Mutating a nanobody against an NAD(P)-binding domain

The surface this nanobody covers is mostly hydrophobic. It belongs to an NAD(P)-binding domain-containing protein from Burkholderiales, and it spans one face of a helix, neighbouring strands rich in leucine, isoleucine and valine, and a loop leading into another helical stretch. A few polar and positively charged side chains lie among the nonpolar ones. All structures here are computer models, and each effect on binding is a prediction made by scoring them, with nothing measured.

Target sequence: MKIGIIGTGNIGGALARKLSAAGHDVRVANSSGTEGARAFAREIGAEPTDVHGAVASVNVIILAIPLPAMRELPAHLFD

Starting nanobody sequence: QVQLVESGGGLVQAGGSLRLSCAASGFISRLAIIYWYRQAPGKEREWVAAIELLFGLTEYADSVKGRFTISRDNAKNTVYLQMNSLKPEDTAVYYCYVYQSREYWGQGTQVTVSA

Modelled complex:
Amino acid sequence: MKIGIIGTGNIGGALARKLSAAGHDVRVANSSGTEGARAFAREIGAEPTDVHGAVASVNVIILAIPLPAMRELPAHLFD
Amino acid sequence: QVQLVESGGGLVQAGGSLRLSCAASGFISRLAIIYWYRQAPGKEREWVAAIELLFGLTEYADSVKGRFTISRDNAKNTVYLQMNSLKPEDTAVYYCYVYQSREYWGQGTQVTVSA
């Protein structure tokens, strides 16, 4: 299953680890873009991406970010 | 369509306890994350706690750690917030929230903690 996760904090990071370990194709994005997600993604065997890559052509999108950070997402991200 | 309905709020003395419920109607994915937020008069809405429904992983704001416990009952589509050792500064309207294709907020339930 292809899973996009926006947010690599406590819950988002733990979900990404567990779902990646279970053999899912996990993409992770955080506020620092693809480069900022790279170290964490490499650690867990997930794909680093920006928010656009986390929602593109995935089966499920998980938003693991607080409300203020959601307002910083691109206006048409989910279109 | 998802609807979220909070309940269990009320007036309680400092040091007391309350248990809030967030009942969901409609489909909620087991990959969803349910949040509790609160808003005191004249303040911005602030995050309190979160639970993800698949594994039961939880996270808490520093101001409530050790006093509040979030839990879920997936069979009842319900998330709970057990609030212990309540303080006057916990007084607020409490909302549950989920993002699933779009934002869904409950109507809120008032918690008032008297000194």

Residues are numbered sequentially along each chain, so nanobody positions may differ from standard antibody numbering. In the starting model, the nanobody's CDR1 loop lies against the target's strands, CDR2 covers the helix running through Asn10 to Leu19, and CDR3 meets target Leu63, Met70 and Phe78. Framework residues Tyr37 and Trp105 rest against target Leu67. Each variant carries one nanobody mutation and is compared with the working design, the best sequence up to that point.

The first variant changes Tyr97 to Arg in CDR3, which is predicted to be tolerated. The tyrosine lies against target Met70, whereas the arginine only grazes Ile65, Leu67 and Met70. A charged side chain has little to offer these nonpolar residues, so the even result suggests that the tyrosine contributes little as it stands. The starting sequence remains the working design.

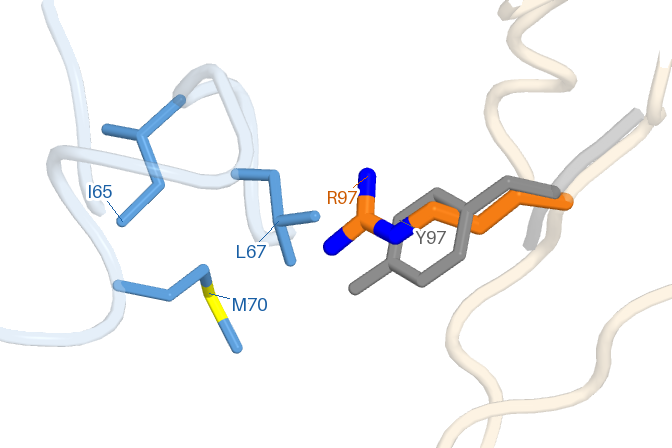
Tyr97 to Arg is shown near target Ile65, Leu67 and Met70, with the old side chain in gray, the new one in orange and the target's residues in blue. Each close-up shows one of several predicted models, with close polar atoms joined by dashes; a bond that most other predictions lack is treated as absent in the text.

Leu31 to Val, in CDR1, leaves predicted affinity about the same. Leucine reaches target Leu19, Val60 and Ile62, while the shorter valine retains only Ile62, and nanobody Ile33 loses its own contact with Ile62. These losses cost surprisingly little, so position 31 may not need to fill the whole patch. The working design keeps its leucine.

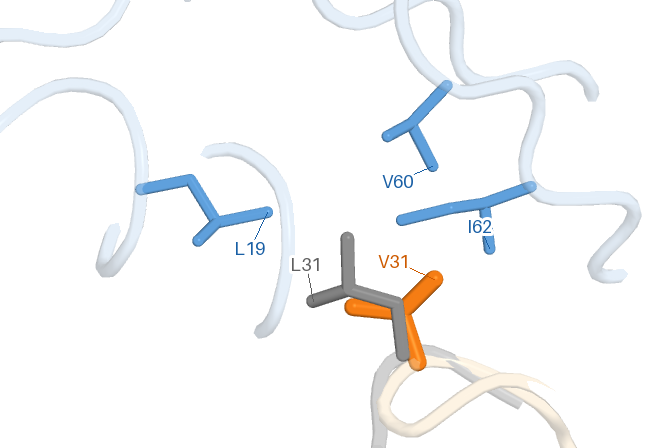
Leu31 to Val is shown with target Leu19, Val60 and Ile62.

With Phe55 to Lys in CDR2, predicted affinity decreases sharply. The phenylalanine ring sits against target Leu15 and Lys18, and with lysine in its place the complex cannot be modelled reliably, so there are no new contacts to read. Plausibly, the mutation both removes a nonpolar cover from the helix and puts a positive charge beside that of Lys18. Phe55 stays.

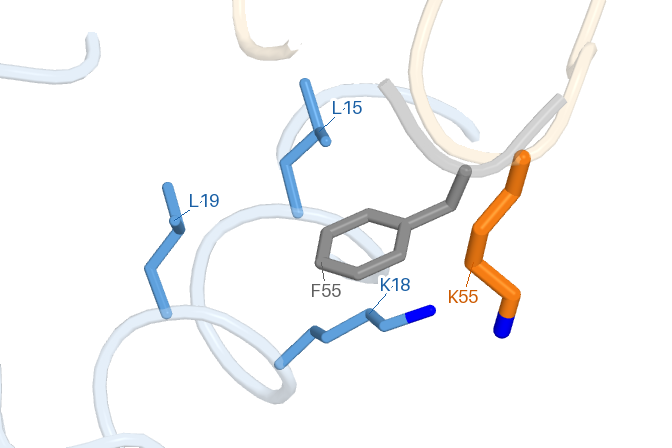
Phe55 to Lys is shown with target Leu15, Lys18 and Leu19.

Tyr97 to Phe is predicted to be advantageous. Without the hydroxyl, the ring keeps target Met70 and also meets Leu67. Elsewhere, nanobody Tyr35 gains contact with Met70 and nanobody Glu103 forms a salt bridge with target Arg71, although Ile33 slips away from target Ile62. A wholly nonpolar ring probably suits this spot better than either tyrosine or arginine, but some of the gain may come from the adjustments around it. Phe97 enters the working design.

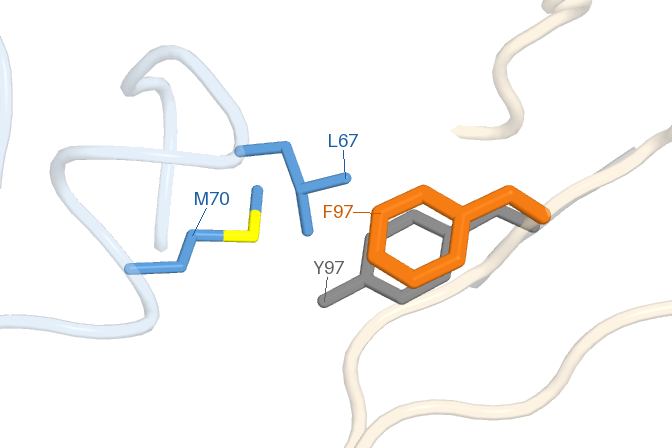
Tyr97 to Phe is shown with target Leu67 and Met70.

Also in CDR3, Tyr99 to Lys gives a variant that is inferior by the score. Lysine still lies along target Leu63 and Met70 but loses the tyrosine's contact with Phe78. Nanobody Glu103 fits less closely against target Arg71, and a hydrogen bond gained between nanobody Tyr35 and the backbone of target Leu63 does not make up the difference. A thin, charged chain seems a poor substitute for a ring in this hydrophobic cluster, and it is not kept.

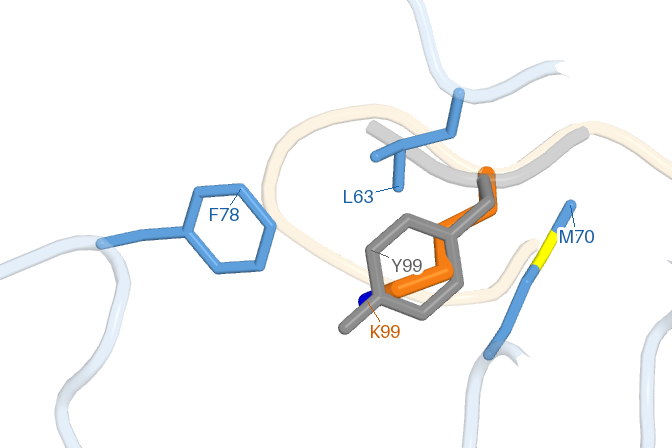
Tyr99 to Lys is shown with target Leu63, Met70 and Phe78.

Phe55 to Glu is predicted to be severely damaging. In the working design the ring covers target Leu15, Lys18 and Leu19. Glutamate forms a salt bridge with Lys18 but abandons both leucines, and nanobody Leu57 loses Leu15 and Lys18 as well. New contacts from CDR1, including Leu31 with target Leu19 and Ile33 with target Leu15, do not compensate. Since both charges fare badly here, lost hydrophobic coverage is the likelier common cause, and Phe55 is retained.

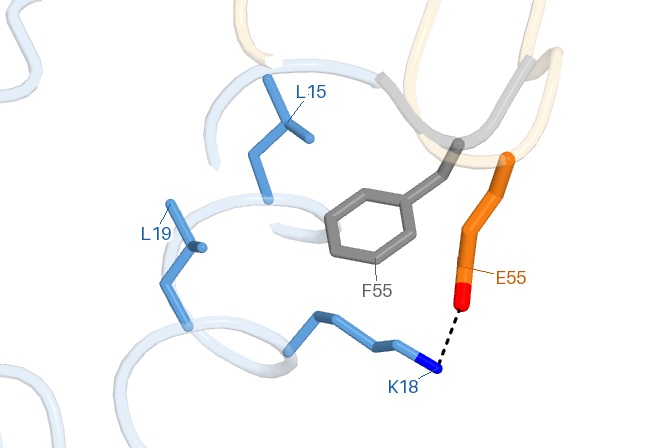
Phe55 to Glu is shown with target Leu15, Lys18 and Leu19.

Changing Glu103 to Phe in CDR3 makes no appreciable difference to the prediction. The glutamate touches target Leu67 and pairs with Arg71, whereas the phenylalanine turns to Leu63 and Phe78. Nanobody Leu31 and Ile33 gain nonpolar contacts, while Tyr35, Phe55 and Leu57 give some up. This looks like an even trade of a salt bridge for hydrophobic contact, and the working design is unchanged.

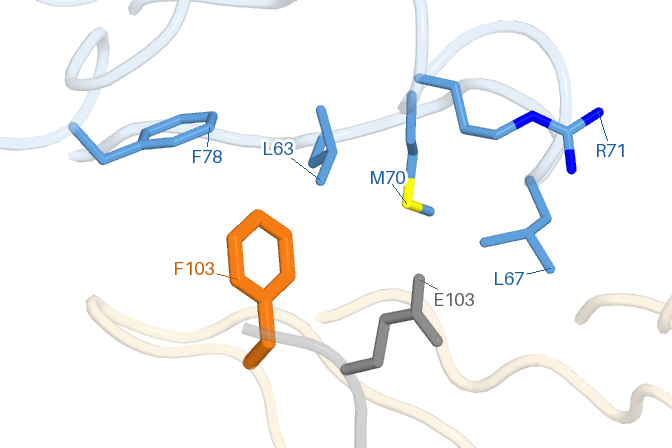
Glu103 to Phe is shown with target Leu63, Leu67, Met70, Arg71 and Phe78.

Predicted affinity increases with Tyr99 to Trp. The larger indole ring keeps target Leu63, Met70 and Phe78 and extends to Ile61 on the strand. Nanobody Ile33 also recovers target Ile62, and Tyr35 gains the hydrogen bond to the backbone of target Leu63. Read alongside the lysine variant, this suggests a roomy hydrophobic site that rewards a broad, flat side chain. Trp99 is carried forward with Phe97.

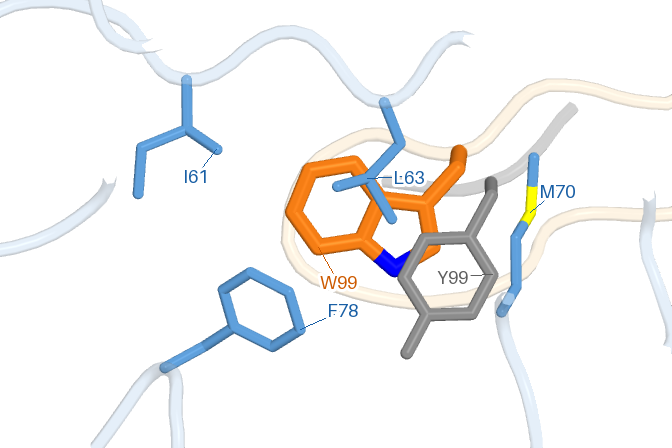
Tyr99 to Trp is shown with target Ile61, Leu63, Met70 and Phe78.

Tyr35 to Asp, in CDR1, is predicted to be tolerated. The tyrosine hydrogen-bonds to the backbone of target Leu63 and touches Met70, while the short aspartate makes no lasting contact with the target at all. The tyrosine's interactions therefore seem to be worth little overall, perhaps because a hydrogen bond at an interface largely replaces one made to water. With nothing gained, the working design keeps Tyr35.

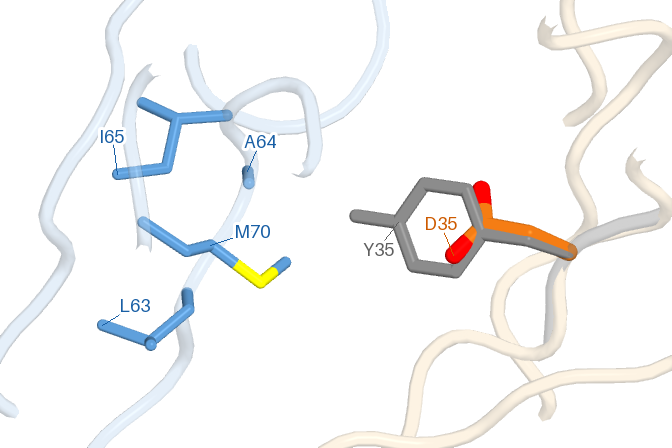
Tyr35 to Asp is shown with target Leu63, Ala64, Ile65 and Met70.

The variant carrying Phe55 to Arg is far inferior by the score. The phenylalanine's contacts with target Leu15, Lys18 and Leu19 give way to a model too uncertain to interpret. Arginine is large and has a flat end group, but that group is charged and strongly hydrated. As with lysine and glutamate, the likely problem is the loss of a nonpolar face against the helix, here perhaps compounded by repulsion from Lys18. The mutation is discarded.

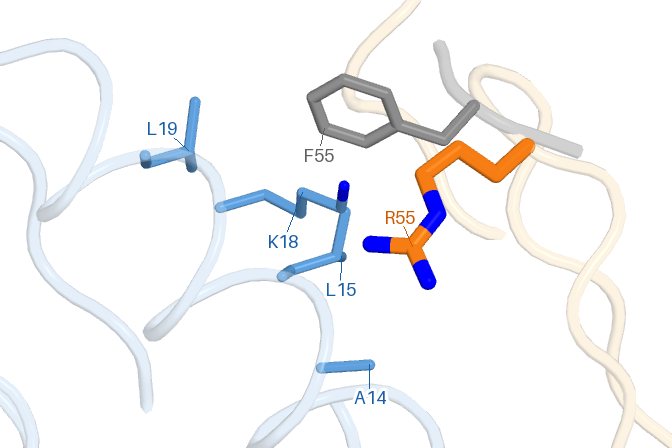
Phe55 to Arg is shown with target Ala14, Leu15, Lys18 and Leu19.

For Glu103 to Trp, predicted affinity holds roughly level. The salt bridge with target Arg71 disappears, and the indole settles against Leu67 and Met70. It finds different partners from the phenylalanine tried here, but the inference is similar: enough nonpolar contact can apparently stand in for the ion pair. Glu103 remains in the working design.

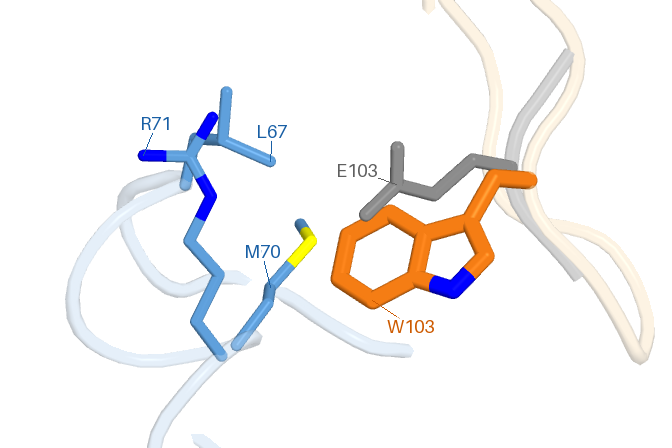
Glu103 to Trp is shown with target Leu67, Met70 and Arg71.

Leu31 to Met is neutral by the score. The longer, more flexible methionine keeps target Leu19, Val60 and Ile62 and adds Ile3, while nanobody Glu59 loses a hydrogen bond to target Asn10. Valine, leucine and methionine all perform alike, so this position appears forgiving about the size of its hydrophobic side chain. Leucine is again retained.

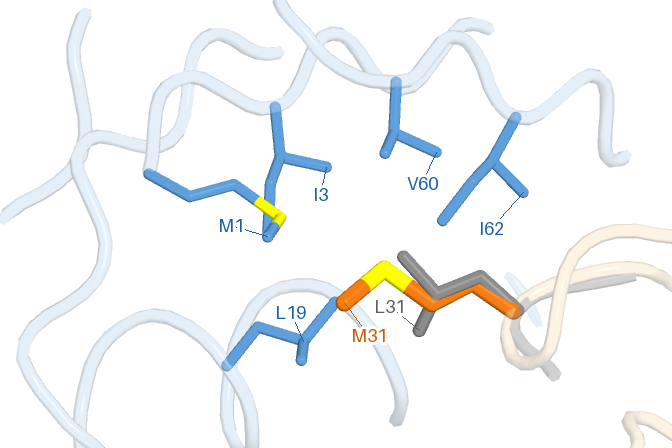
Leu31 to Met is shown with target Met1, Ile3, Leu19, Val60 and Ile62.

Tyr35 to Trp yields a variant that is superior by the score. It gives up the hydrogen bond to the backbone of target Leu63 and the contact with Met70, and lies instead against Ile65 and Pro66 in the target's loop. Nanobody Phe97 loses target Leu67 along the way. Aromatic rings often sit well against proline, and this new nonpolar contact probably outweighs interactions that the aspartate variant suggested were dispensable. Trp35 joins the working design.

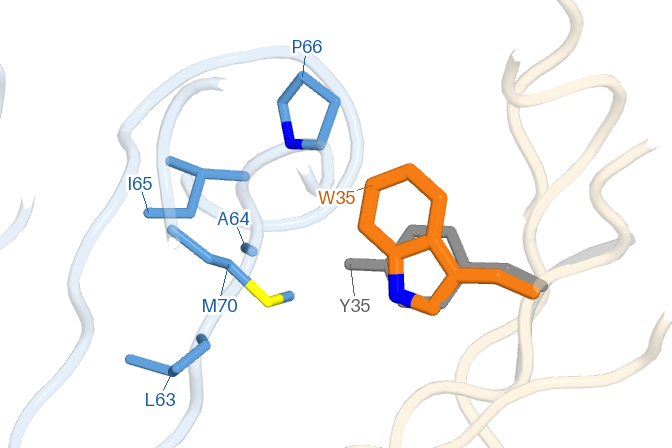
Tyr35 to Trp is shown with target Leu63, Ala64, Ile65, Pro66 and Met70.

Nearby in CDR1, Ile33 to Gln causes a large decrease in predicted affinity. Isoleucine fits among target Ile11, Ile62 and Ala64. Glutamine keeps Ile11 and Ala64 and hydrogen-bonds to the backbone of Leu63, but it loses Ile62, and nanobody Trp35 shifts from target Ile65 and Pro66 to Met70. The new hydrogen bond seems a poor return for disturbing the fit between helix and strand, and Ile33 stays.

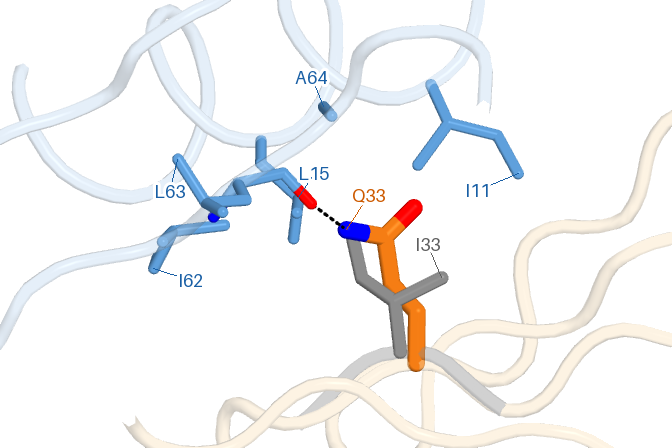
Ile33 to Gln is shown with target Ile11, Leu15, Ile62, Leu63 and Ala64.

Ile33 to Leu is predicted to be highly damaging. Leucine also keeps target Ile11 and Ala64 and loses Ile62. It matches isoleucine in size and is similarly hydrophobic, but branches one carbon farther from the backbone, so shape may matter here beyond polarity. The Ile62 contact has lapsed in earlier variants without harm, however, and its loss does not fully explain so large a drop. The isoleucine is kept.

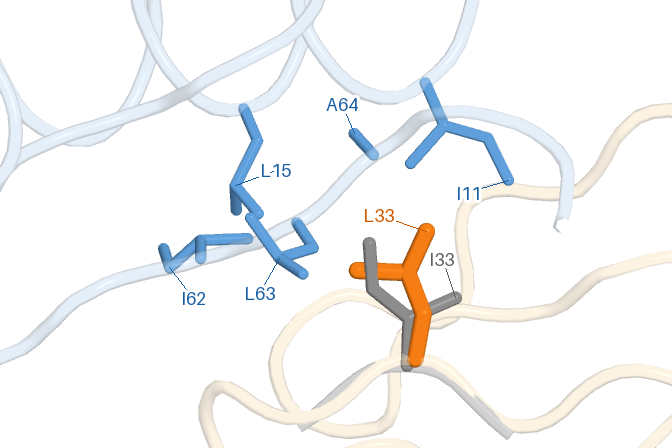
Ile33 to Leu is shown with target Ile11, Leu15, Ile62, Leu63 and Ala64.

When the mutation is Glu103 to Gln, predicted affinity decreases steeply. The neutral amide cannot form the salt bridge with target Arg71 and merely brushes Leu67, and nanobody Trp99 loses target Ile61. Unlike phenylalanine and tryptophan, glutamine appears to give up the ion pair without supplying a nonpolar surface in exchange. Those aromatics were tried before Trp35 arrived, so the comparison is imperfect. The working design keeps its glutamate.

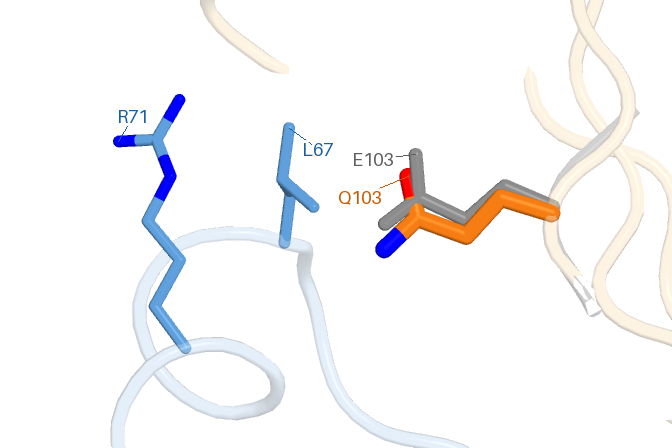
Glu103 to Gln is shown with target Leu67 and Arg71.

Trp99 to Asn makes the design much inferior by the score. Of the indole's partners, target Ile61, Leu63, Met70 and Phe78, the small polar side chain retains only Met70, and nanobody Leu31 also loses target Leu19. Much of the hydrophobic site is presumably left unfilled, in keeping with the preference for tryptophan over tyrosine and tyrosine over lysine. Trp99 stays.

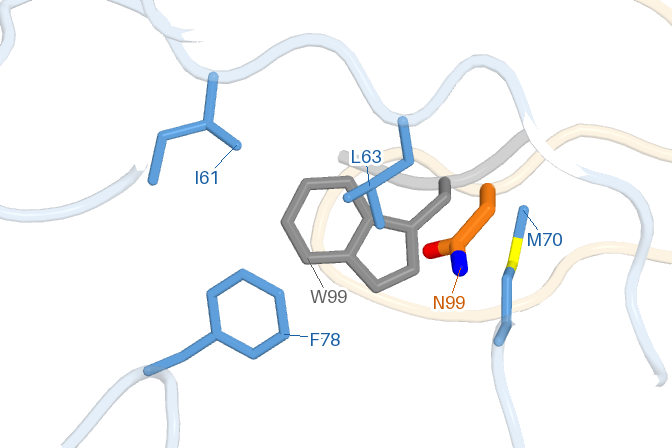
Trp99 to Asn is shown with target Ile61, Leu63, Met70 and Phe78.

The best design overall combines Tyr97 to Phe, Tyr99 to Trp and Tyr35 to Trp. It is far superior to the starting nanobody by the score, and its interface is modelled with confidence.

Final nanobody sequence: QVQLVESGGGLVQAGGSLRLSCAASGFISRLAIIWWYRQAPGKEREWVAAIELLFGLTEYADSVKGRFTISRDNAKNTVYLQMNSLKPEDTAVYYCFVWQSREYWGQGTQVTVSA

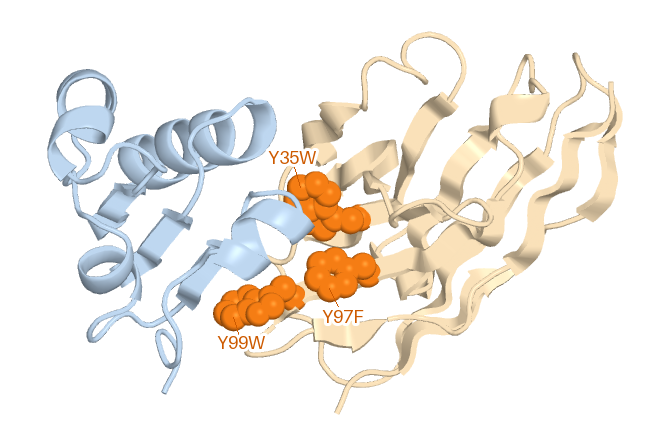
The whole final complex is shown with the target in pale blue, the nanobody in pale orange and the side chains that differ from the start as orange spheres.

Against this target, the predictions favor well-fitted hydrophobic side chains, especially aromatic ones. On the nanobody, they favor Trp99 across target Ile61, Leu63, Met70 and Phe78, Trp35 against Ile65 and Pro66, and Phe97 beside Met70. They also favor keeping Phe55 over target Leu15, Lys18 and Leu19, and the particular shape of Ile33 among Ile11, Ile62 and Ala64. Position 103 does well with either a glutamate paired to target Arg71 or a large aromatic ring, and position 31 accepts aliphatic side chains of several sizes. Nanobody Tyr37, Trp47, Glu52, Leu57, Glu59 and Trp105 also touch the target in the final model, but their preferences are untested.

The predictions weigh against either charge at position 55, a charged or small polar residue at 99, glutamine or even leucine at 33, and glutamine at 103. At positions 33 and 55, a new hydrogen bond or salt bridge is not predicted to repay the nonpolar fit it displaces.